Designing a nanobody against a Lachnospiraceae DtxR-type protein

The surface in question is built mostly from helices, with a few loop residues, and it mixes greasy and aromatic side chains with acidic and basic ones. It belongs to an HTH dtxR-type domain-containing protein from Lachnospiraceae, and the sequence here may be just one domain of that protein.

The target sequence: MKPYESHESEENYLEAILMLSLDHRKVRAIDIANMLGFSKPSVSIALKRLKEEGKVEVDEKGALTLTEHGLSIAQTTYEKHTVLTDVLVALGVNAYSASQDACRIEHVLSPESFGKIKDFYVKWKEGAYKK

The binder, a nanobody (VHH), starts as: EVQLVESGGGVVQPGGSLRLSCAASGFTFRLARMYWYRQAAGIERELIAAIFLNGDIYYVDSVKGRFTISRDNSENTMYLQMNSLRAEDTGLYYCARDKPPDIDGLLYGFGYLSWGQGTLVTVSS

In silico complex, binder last:
């Protein structure tokens, strides 16, 4: 069962748009639906809401871009995703599971908690703590 | 097409300095976590420095205080200023970035890197 929370879903959509656009590819609603495993109607409703909230723009050809506001949220979520995945892999979790678990965790961490986790991991990598 | 092109390597005496550059194209540079790795002969590539999306910086102990990583997002270029070079710093230096996830969403690319070709640094008296 996949619990669905409105702010978690919003961050997932914004992160997906960011991740798919990182190599300068055009991103459309169908790409989001495929990546996240959601239906096209569900994606359409979510994107409409994100547009109304000023987080996403859609051009005349249907390409999605993040506004400054949407990008700020997506960027923070994506950083959490990458760092948490690295931590889980370092602990011995396989890469796929680590990424999936990180995706679930990234939405619930406060900035303070994430900051402490990142700082600990960086120091562990530097050899300041026993591995 | 993603490209990472290192430059600035060369031969230098111990105690000398070099500045490496990594010119990036084909991706949104300012949103990528970027790395410098090095490889001495007969040894696996090792991470030496990283710069995160928010500007946080990591160094391994052996280069801390001697090397400075930086990025210029307007020029899509990352740098490594290497000071007080030692013989053990000799090697092939690579820039790298996190490879973003696959479009199908089933294979997140976390843990995989895109690499440049490397630039050779030789520290010898």
């Amino acid at each position: 069962m996949k619990p669905y929370e409105s702010h978690e879903s919003e961050e997932n959509y914004l992160e997906a748009i960011l991740m798919l656009s990182l190599d300068h590819r055009k991103v459309r609603a169908i790409d989001i639906a495929n990546m996240l495993g959601f239906s096209k109607p569900s994606v359409s409703i979510a994107l409409k809401r994100l547009k109304e909230e000023g987080k996403v723009e859609v051009d005349e050809k249907g390409a999605l871009t993040l506004t400054e506001h949407g990008l700020s949220i997506a960027q923070t979520t994506y950083e959490k995703h990458t760092v948490l995945t690295d931590v889980l892999v370092a602990l011995g979790v396989n890469a796929y599971s680590a990424s999936q678990d990180a995706c679930r965790i990234e939405h619930v961490l406060s900035p303070e908690s994430f900051g402490k986790i990142k700082d600990f991991y960086v120091k562990w990598k530097e050899g300041a703590y026993k591995k | 097409e993603v490209q990472l092109v290192e430059s600035g390597g060369g031969v230098v005496q111990p105690g000398g300095s070099l500045r490496l550059s990594c010119a990036a194209s084909g991706f949104t540079f300012r949103l990528a976590r970027m790395y410098w790795y090095r490889q001495a002969a007969g040894i696996e590539r090792e991470l030496i420095a990283a710069i995160f999306l928010n500007g946080d910086i990591y160094y391994v102990d052996s280069v801390k205080g001697r090397f400075t990583i930086s990025r210029d997002n307007s020029e899509n270029t990352m740098y490594l200023q290497m000071n007080s070079l030692r013989a053990e710093d000799t090697g092939l230096y690579y820039c790298a970035r996190d490879k973003p996830p696959d479009i199908d969403g089933l294979l997140y690319g976390f843990g995989y890197l895109s690499w440049g070709q490397g630039t050779l640094v030789t520290v010898s008296s």

Every structure here is a prediction, and every outcome is computed from the modelled interface rather than measured. Residues are numbered sequentially along each chain, not by an antibody scheme. Each round makes replacements in the best design so far, called the reference, which at the outset has no reliable placement on the target.

What does G109Y+L113D do in the binder's CDR3 loop? With the starting position uncertain, neither Gly109 nor Leu113 has contacts to describe.

Result: The variant is expected to be a stronger binder and becomes the reference. Asp113 forms a salt bridge with target Lys125 and a hydrogen bond to target Tyr129, while Tyr109 has no consistent partner. Charge pairing plausibly helps, though the round does not separate the two replacements.

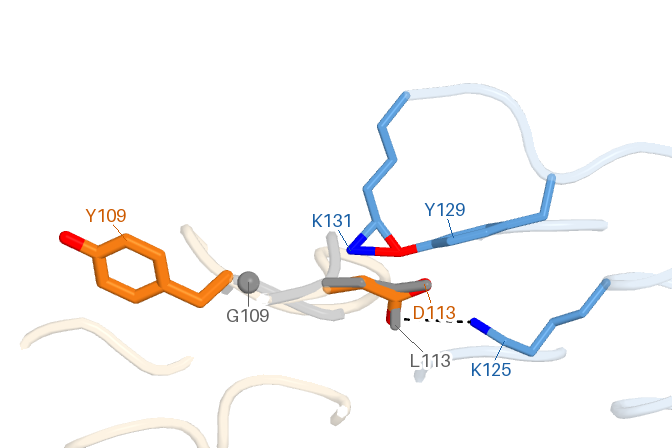
G109Y+L113D near target Lys125, Tyr129 and Lys131, with the old binder laid onto the new pose, old side chains in gray, new ones in orange and target residues in blue. The close-ups each come from a single predicted structure, whose polar contacts are dashed; only those that persist from model to model count as bonds in the text.

How does Y58F+D113V fare? Tyr58 in CDR2 rests against target Val122, and Asp113 holds target Lys125 and Tyr129.

Result: A far weaker binder is expected, and its position is uncertain. Valine cannot form the salt bridge, a likely cost, but the missing hydroxyl at position 58 is not tested separately.

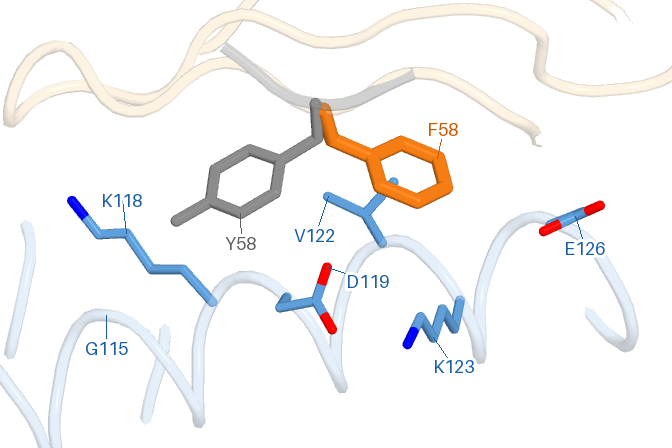
Y58F laid onto the reference pose, near target Lys118, Asp119, Val122 and Glu126.

What about L107I+D113Q? Leu107 in CDR3 lies against target Tyr96, and Asp113 still pairs with target Lys125 and Tyr129.

Result: This design is expected to be a weaker binder, with no settled placement. Glutamine can hydrogen-bond but has no charge, which may matter beside a lysine. The different branching of isoleucine could also contribute.

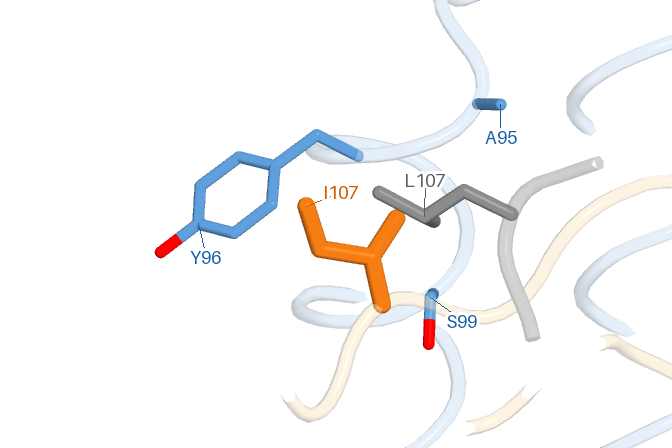
L107I laid onto the reference pose, beside target Ala95, Tyr96 and Ser99.

What follows from M34V? Met34 sits in CDR1 and makes no lasting contact with the target.

Result: Predicted binding is about the same, so the reference stays. Val34 has no steady partner either, which may explain the indifference. Elsewhere, binder Phe52 trades target Val83 for Tyr121, while binder Ala50 and Val60 lose target Val122 and Glu126, respectively.

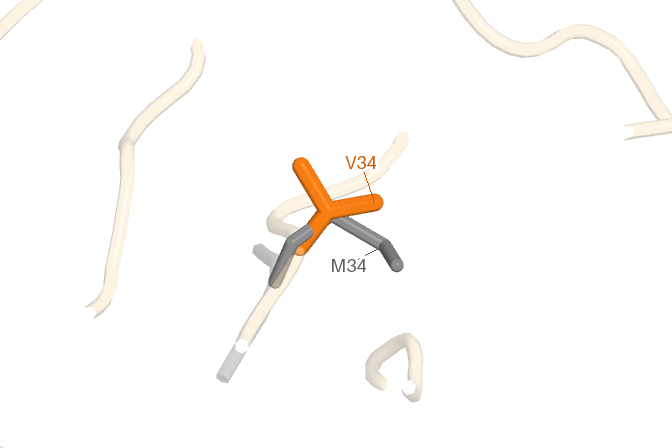
M34V, with no target residue near enough to draw.

How does CDR3 take D98S+L107Y+Y112L? Asp98 sits near the like charge of target Asp86, hydrogen-bonds to target Tyr121 and forms a salt bridge with target Lys125. Leu107 touches target Tyr96, and Tyr112 has no regular partner.

Result: The expectation is a weaker binder, which cannot be placed reliably. Losing the polar bonds of Asp98 may outweigh any relief from repulsion, although either of the other replacements could be responsible.

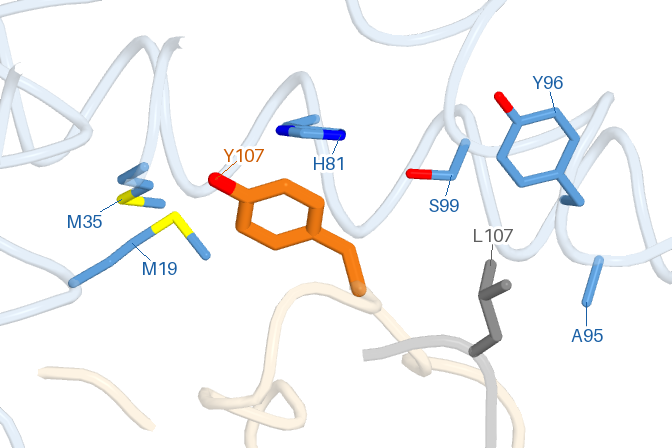
L107Y laid onto the reference pose, with target Met19, Met35, His81 and Tyr96.

What happens with L53F+G111P? Leu53 in CDR2 nestles against target Tyr78 and Glu79, and its backbone hydrogen-bonds to that glutamate. Gly111 in CDR3 only grazes target Asp86.

Result: The variant is expected to be a much weaker binder, and no dependable arrangement emerges. The ring may crowd the leucine's site, or proline may forbid a backbone shape that glycine allows.

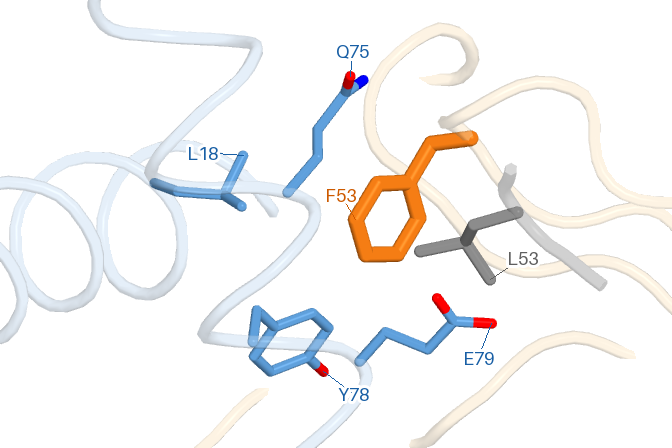
L53F among target Leu18, Gln75, Tyr78 and Glu79.

Where does R33N+F110Y+Y112D lead? Arg33 in CDR1 hydrogen-bonds to target Thr82, leans on Val83 and forms a salt bridge with Asp86. In CDR3, Phe110 touches the same aspartate, while Tyr112 has no consistent contact.

Result: It leads to what is expected to be a far weaker binder, without a clear position. Removing a positive charge and adding a negative one probably suits this acidic patch poorly, but no single replacement can be blamed.

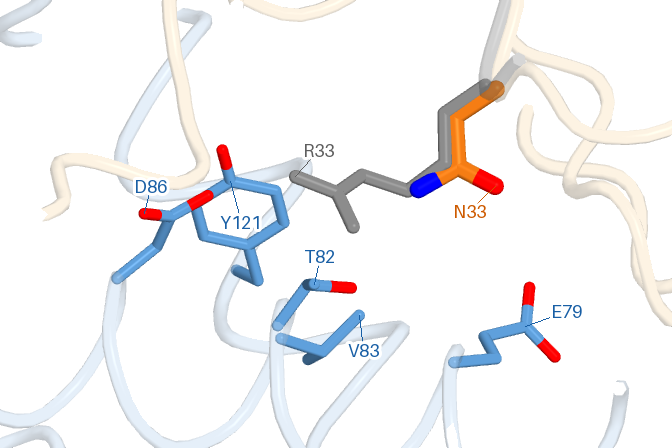
R33N laid onto the reference pose, facing target Glu79, Thr82, Val83 and Asp86.

What does F52M do alone? Phe52 in CDR2 lies among target Glu79, Val83, Lys118 and Val122.

Result: A weaker binder is expected, and the placement becomes doubtful. Methionine is also hydrophobic, so the flat, rigid shape of the ring seems to matter here.

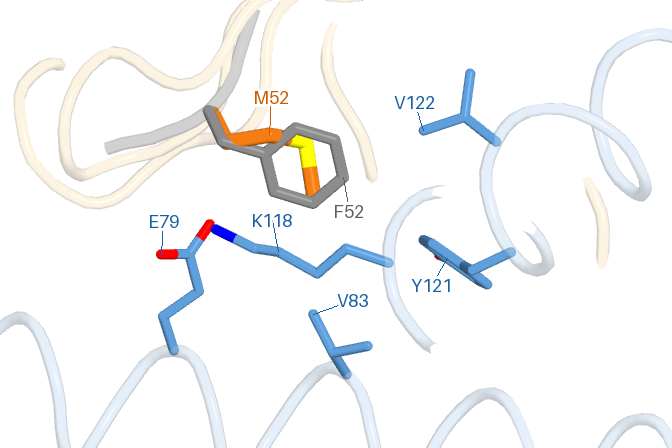
F52M with target Glu79, Val83, Lys118, Tyr121 and Val122.

And R33Y alone? The binder's arginine, as before, engages target Thr82, Val83 and Asp86.

Result: This variant is expected to be a far weaker binder and has no trustworthy placement. Here position 33 is isolated. Tyrosine can make both hydrophobic contacts and hydrogen bonds, which suggests that the site favors arginine's charge and flexible reach.

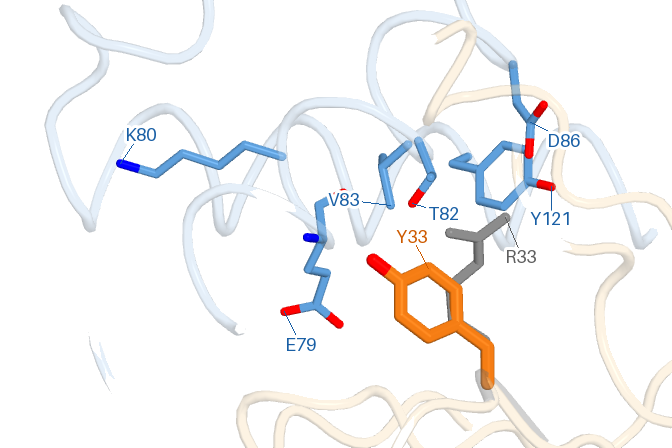
R33Y laid onto the reference pose, near target Glu79, Thr82, Val83 and Asp86.

What comes of F52Y+Y58N+F110Y? Phe52 touches target Glu79, Val83, Lys118 and Val122, Tyr58 shares that last valine, and Phe110 meets target Asp86.

Result: The prediction is a much weaker binder whose position is unresolved. Each replacement makes a contacting side chain more polar, and burying those groups may be costly, though their shares are unknown.

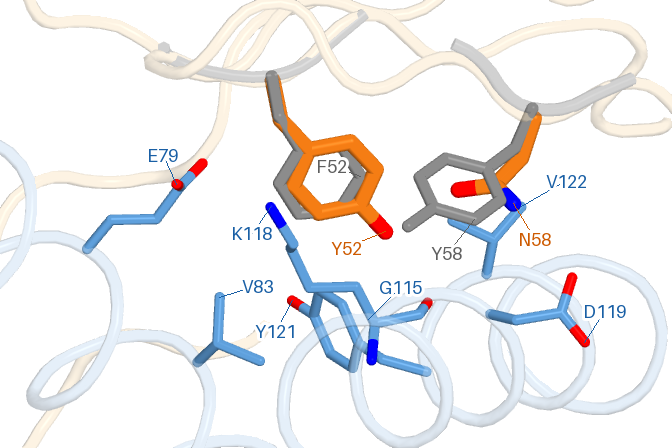
F52Y+Y58N laid onto the reference pose, near target Glu79, Val83, Lys118 and Val122.

How does Y58I compare? The tyrosine's contact is with target Val122.

Result: The design is expected to be a stronger binder and takes over as the reference. Ile58 keeps target Val122 and also reaches Lys118 and Asp119. Binder Asp56 now touches target Lys118, while binder Ala50 loses Val122. A compact, branched hydrophobic group apparently fits this helix better than the large ring.

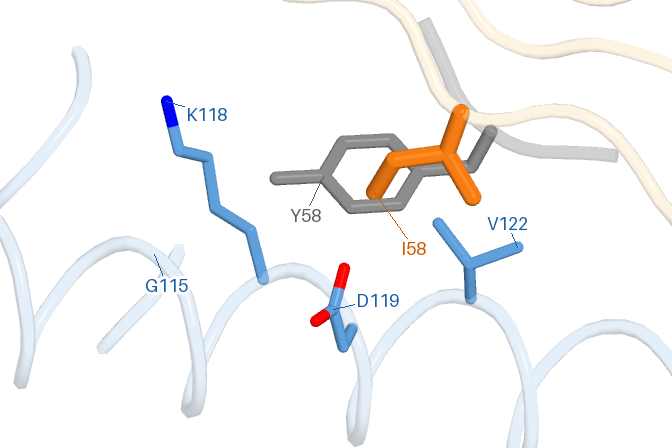
Y58I beside target Gly115, Lys118, Asp119 and Val122.

What is the effect of R33M+G105H+Y108H? Arg33 engages target Thr82, Val83 and Asp86. In CDR3, Gly105 has no steady partner and Tyr108 just brushes target Ala95 and Ser99.

Result: A far weaker binder is expected, with no convincing placement. Methionine keeps much of arginine's length without its charge, so the outcome fits a need for the salt bridge, although the histidines may add to the loss.

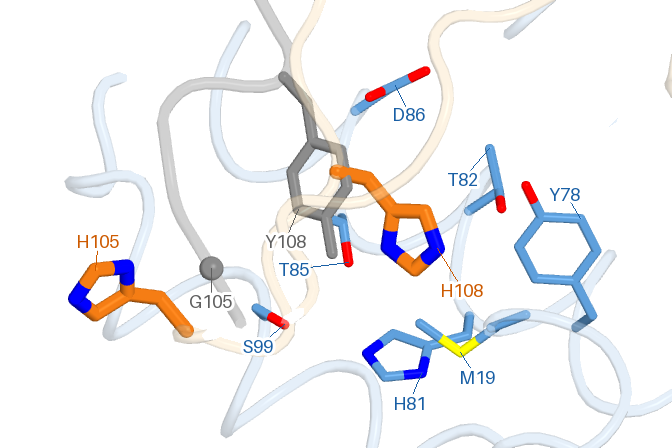
G105H+Y108H near target Met19, Tyr78, His81, Thr85 and Ser99.

What might F29L+A32Y+G105N do? Phe29 and Ala32 are in CDR1, Gly105 is in CDR3, and none consistently touches the target.

Result: This combination is expected to be a stronger binder, and all three replacements enter the reference. Tyr32 settles against target Leu22, while Leu29 and Asn105 find no lasting contact. Binder Arg33 gains a salt bridge to target Glu79 and a hydrogen bond to Tyr121, and the backbone of binder Gly26 bonds to target His24. In exchange, binder Thr28 loses target Leu22, and binder Leu31 loses target Leu18 and Gln75. The new ring and a resettled CDR1 may explain the gain, but the credit belongs to the set.

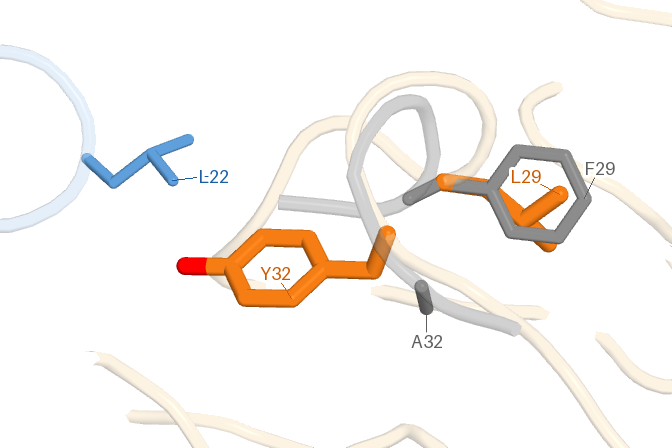
F29L+A32Y with target Leu22.

What about I57L+Y112P? Neither Ile57 in CDR2 nor Tyr112 in CDR3 has a regular partner on the target.

Result: The variant is expected to be a far weaker binder. The new side chains also lack steady contacts, so direct interactions do not explain it. Binder Arg33 and Tyr35 lose their hold on target Tyr121, while binder Phe110 gains contact with that tyrosine and target Asp86. Proline may reshape CDR3 and disturb its neighbors, though I57L cannot be excluded.

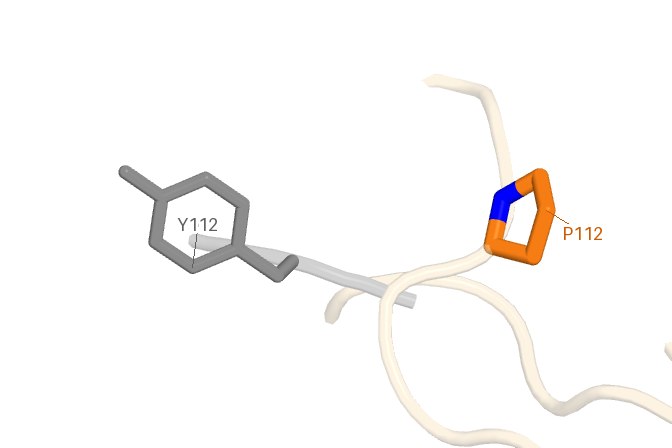
Y112P with the old binder laid onto the new pose and no target residue close enough to draw.

How does M34V+L107E turn out? Met34 has no steady contact, and Leu107 lies against target Tyr96.

Result: A much weaker binder is expected. Glu107 fails to keep the Tyr96 contact, and binder Arg33, Tyr35 and Phe52 each lose a contact with target Tyr121, although binder Tyr112 gains a hydrogen bond to target Lys125. Since M34V alone is neutral in an earlier reference, the likelier cause is a charged group replacing a hydrophobic one beside the aromatic ring.

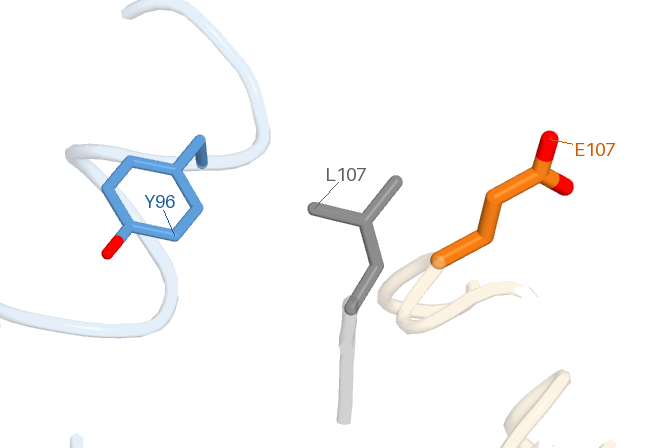
L107E beside target Tyr96.

The best design overall carries F29L+A32Y+Y58I+G105N+G109Y+L113D. It is expected to be a far stronger binder than the start, with moderate confidence in its modelled interface.

Its sequence: EVQLVESGGGVVQPGGSLRLSCAASGFTLRLYRMYWYRQAAGIERELIAAIFLNGDIIYVDSVKGRFTISRDNSENTMYLQMNSLRAEDTGLYYCARDKPPDIDNLLYYFGYDSWGQGTLVTVSS

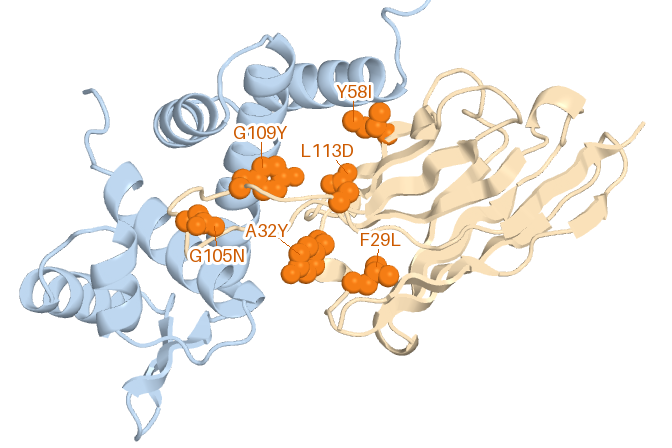
The whole final complex, with the target in pale blue, the binder in pale orange and the side chains that differ from the start as orange spheres.

What, then, does this target want from a binder? The predictions favor positive charge facing its acidic patch: binder Arg33 bridges target Glu79 and Asp86, and binder Lys99 also pairs with Asp86. Beside that patch they favor hydrophobic side chains of particular shapes, with phenylalanine at binder position 52 and isoleucine at 58 against target Lys118 and Val122, and probably leucine at 53 against target Tyr78. Binder Asp56 pairs with target Lys118, and binder Arg33 and Tyr35 hydrogen-bond to target Tyr121.

Further nonpolar contacts put binder Tyr32 on target Leu22, Leu107 on target Tyr96, and Pro101, Ile103 and Tyr108 around target Met19. Binder Tyr109 ends up against target Thr82 and Thr85. Aspartate at 113 appears favored too, though it is never changed alone and its early contacts are not seen in the final interface.

The predictions argue against replacing Arg33 with a neutral residue or giving up the ring of Phe52. Less certainly, because the replacements come in groups, they also disfavor an acid at binder position 107 and proline at 111 or 112.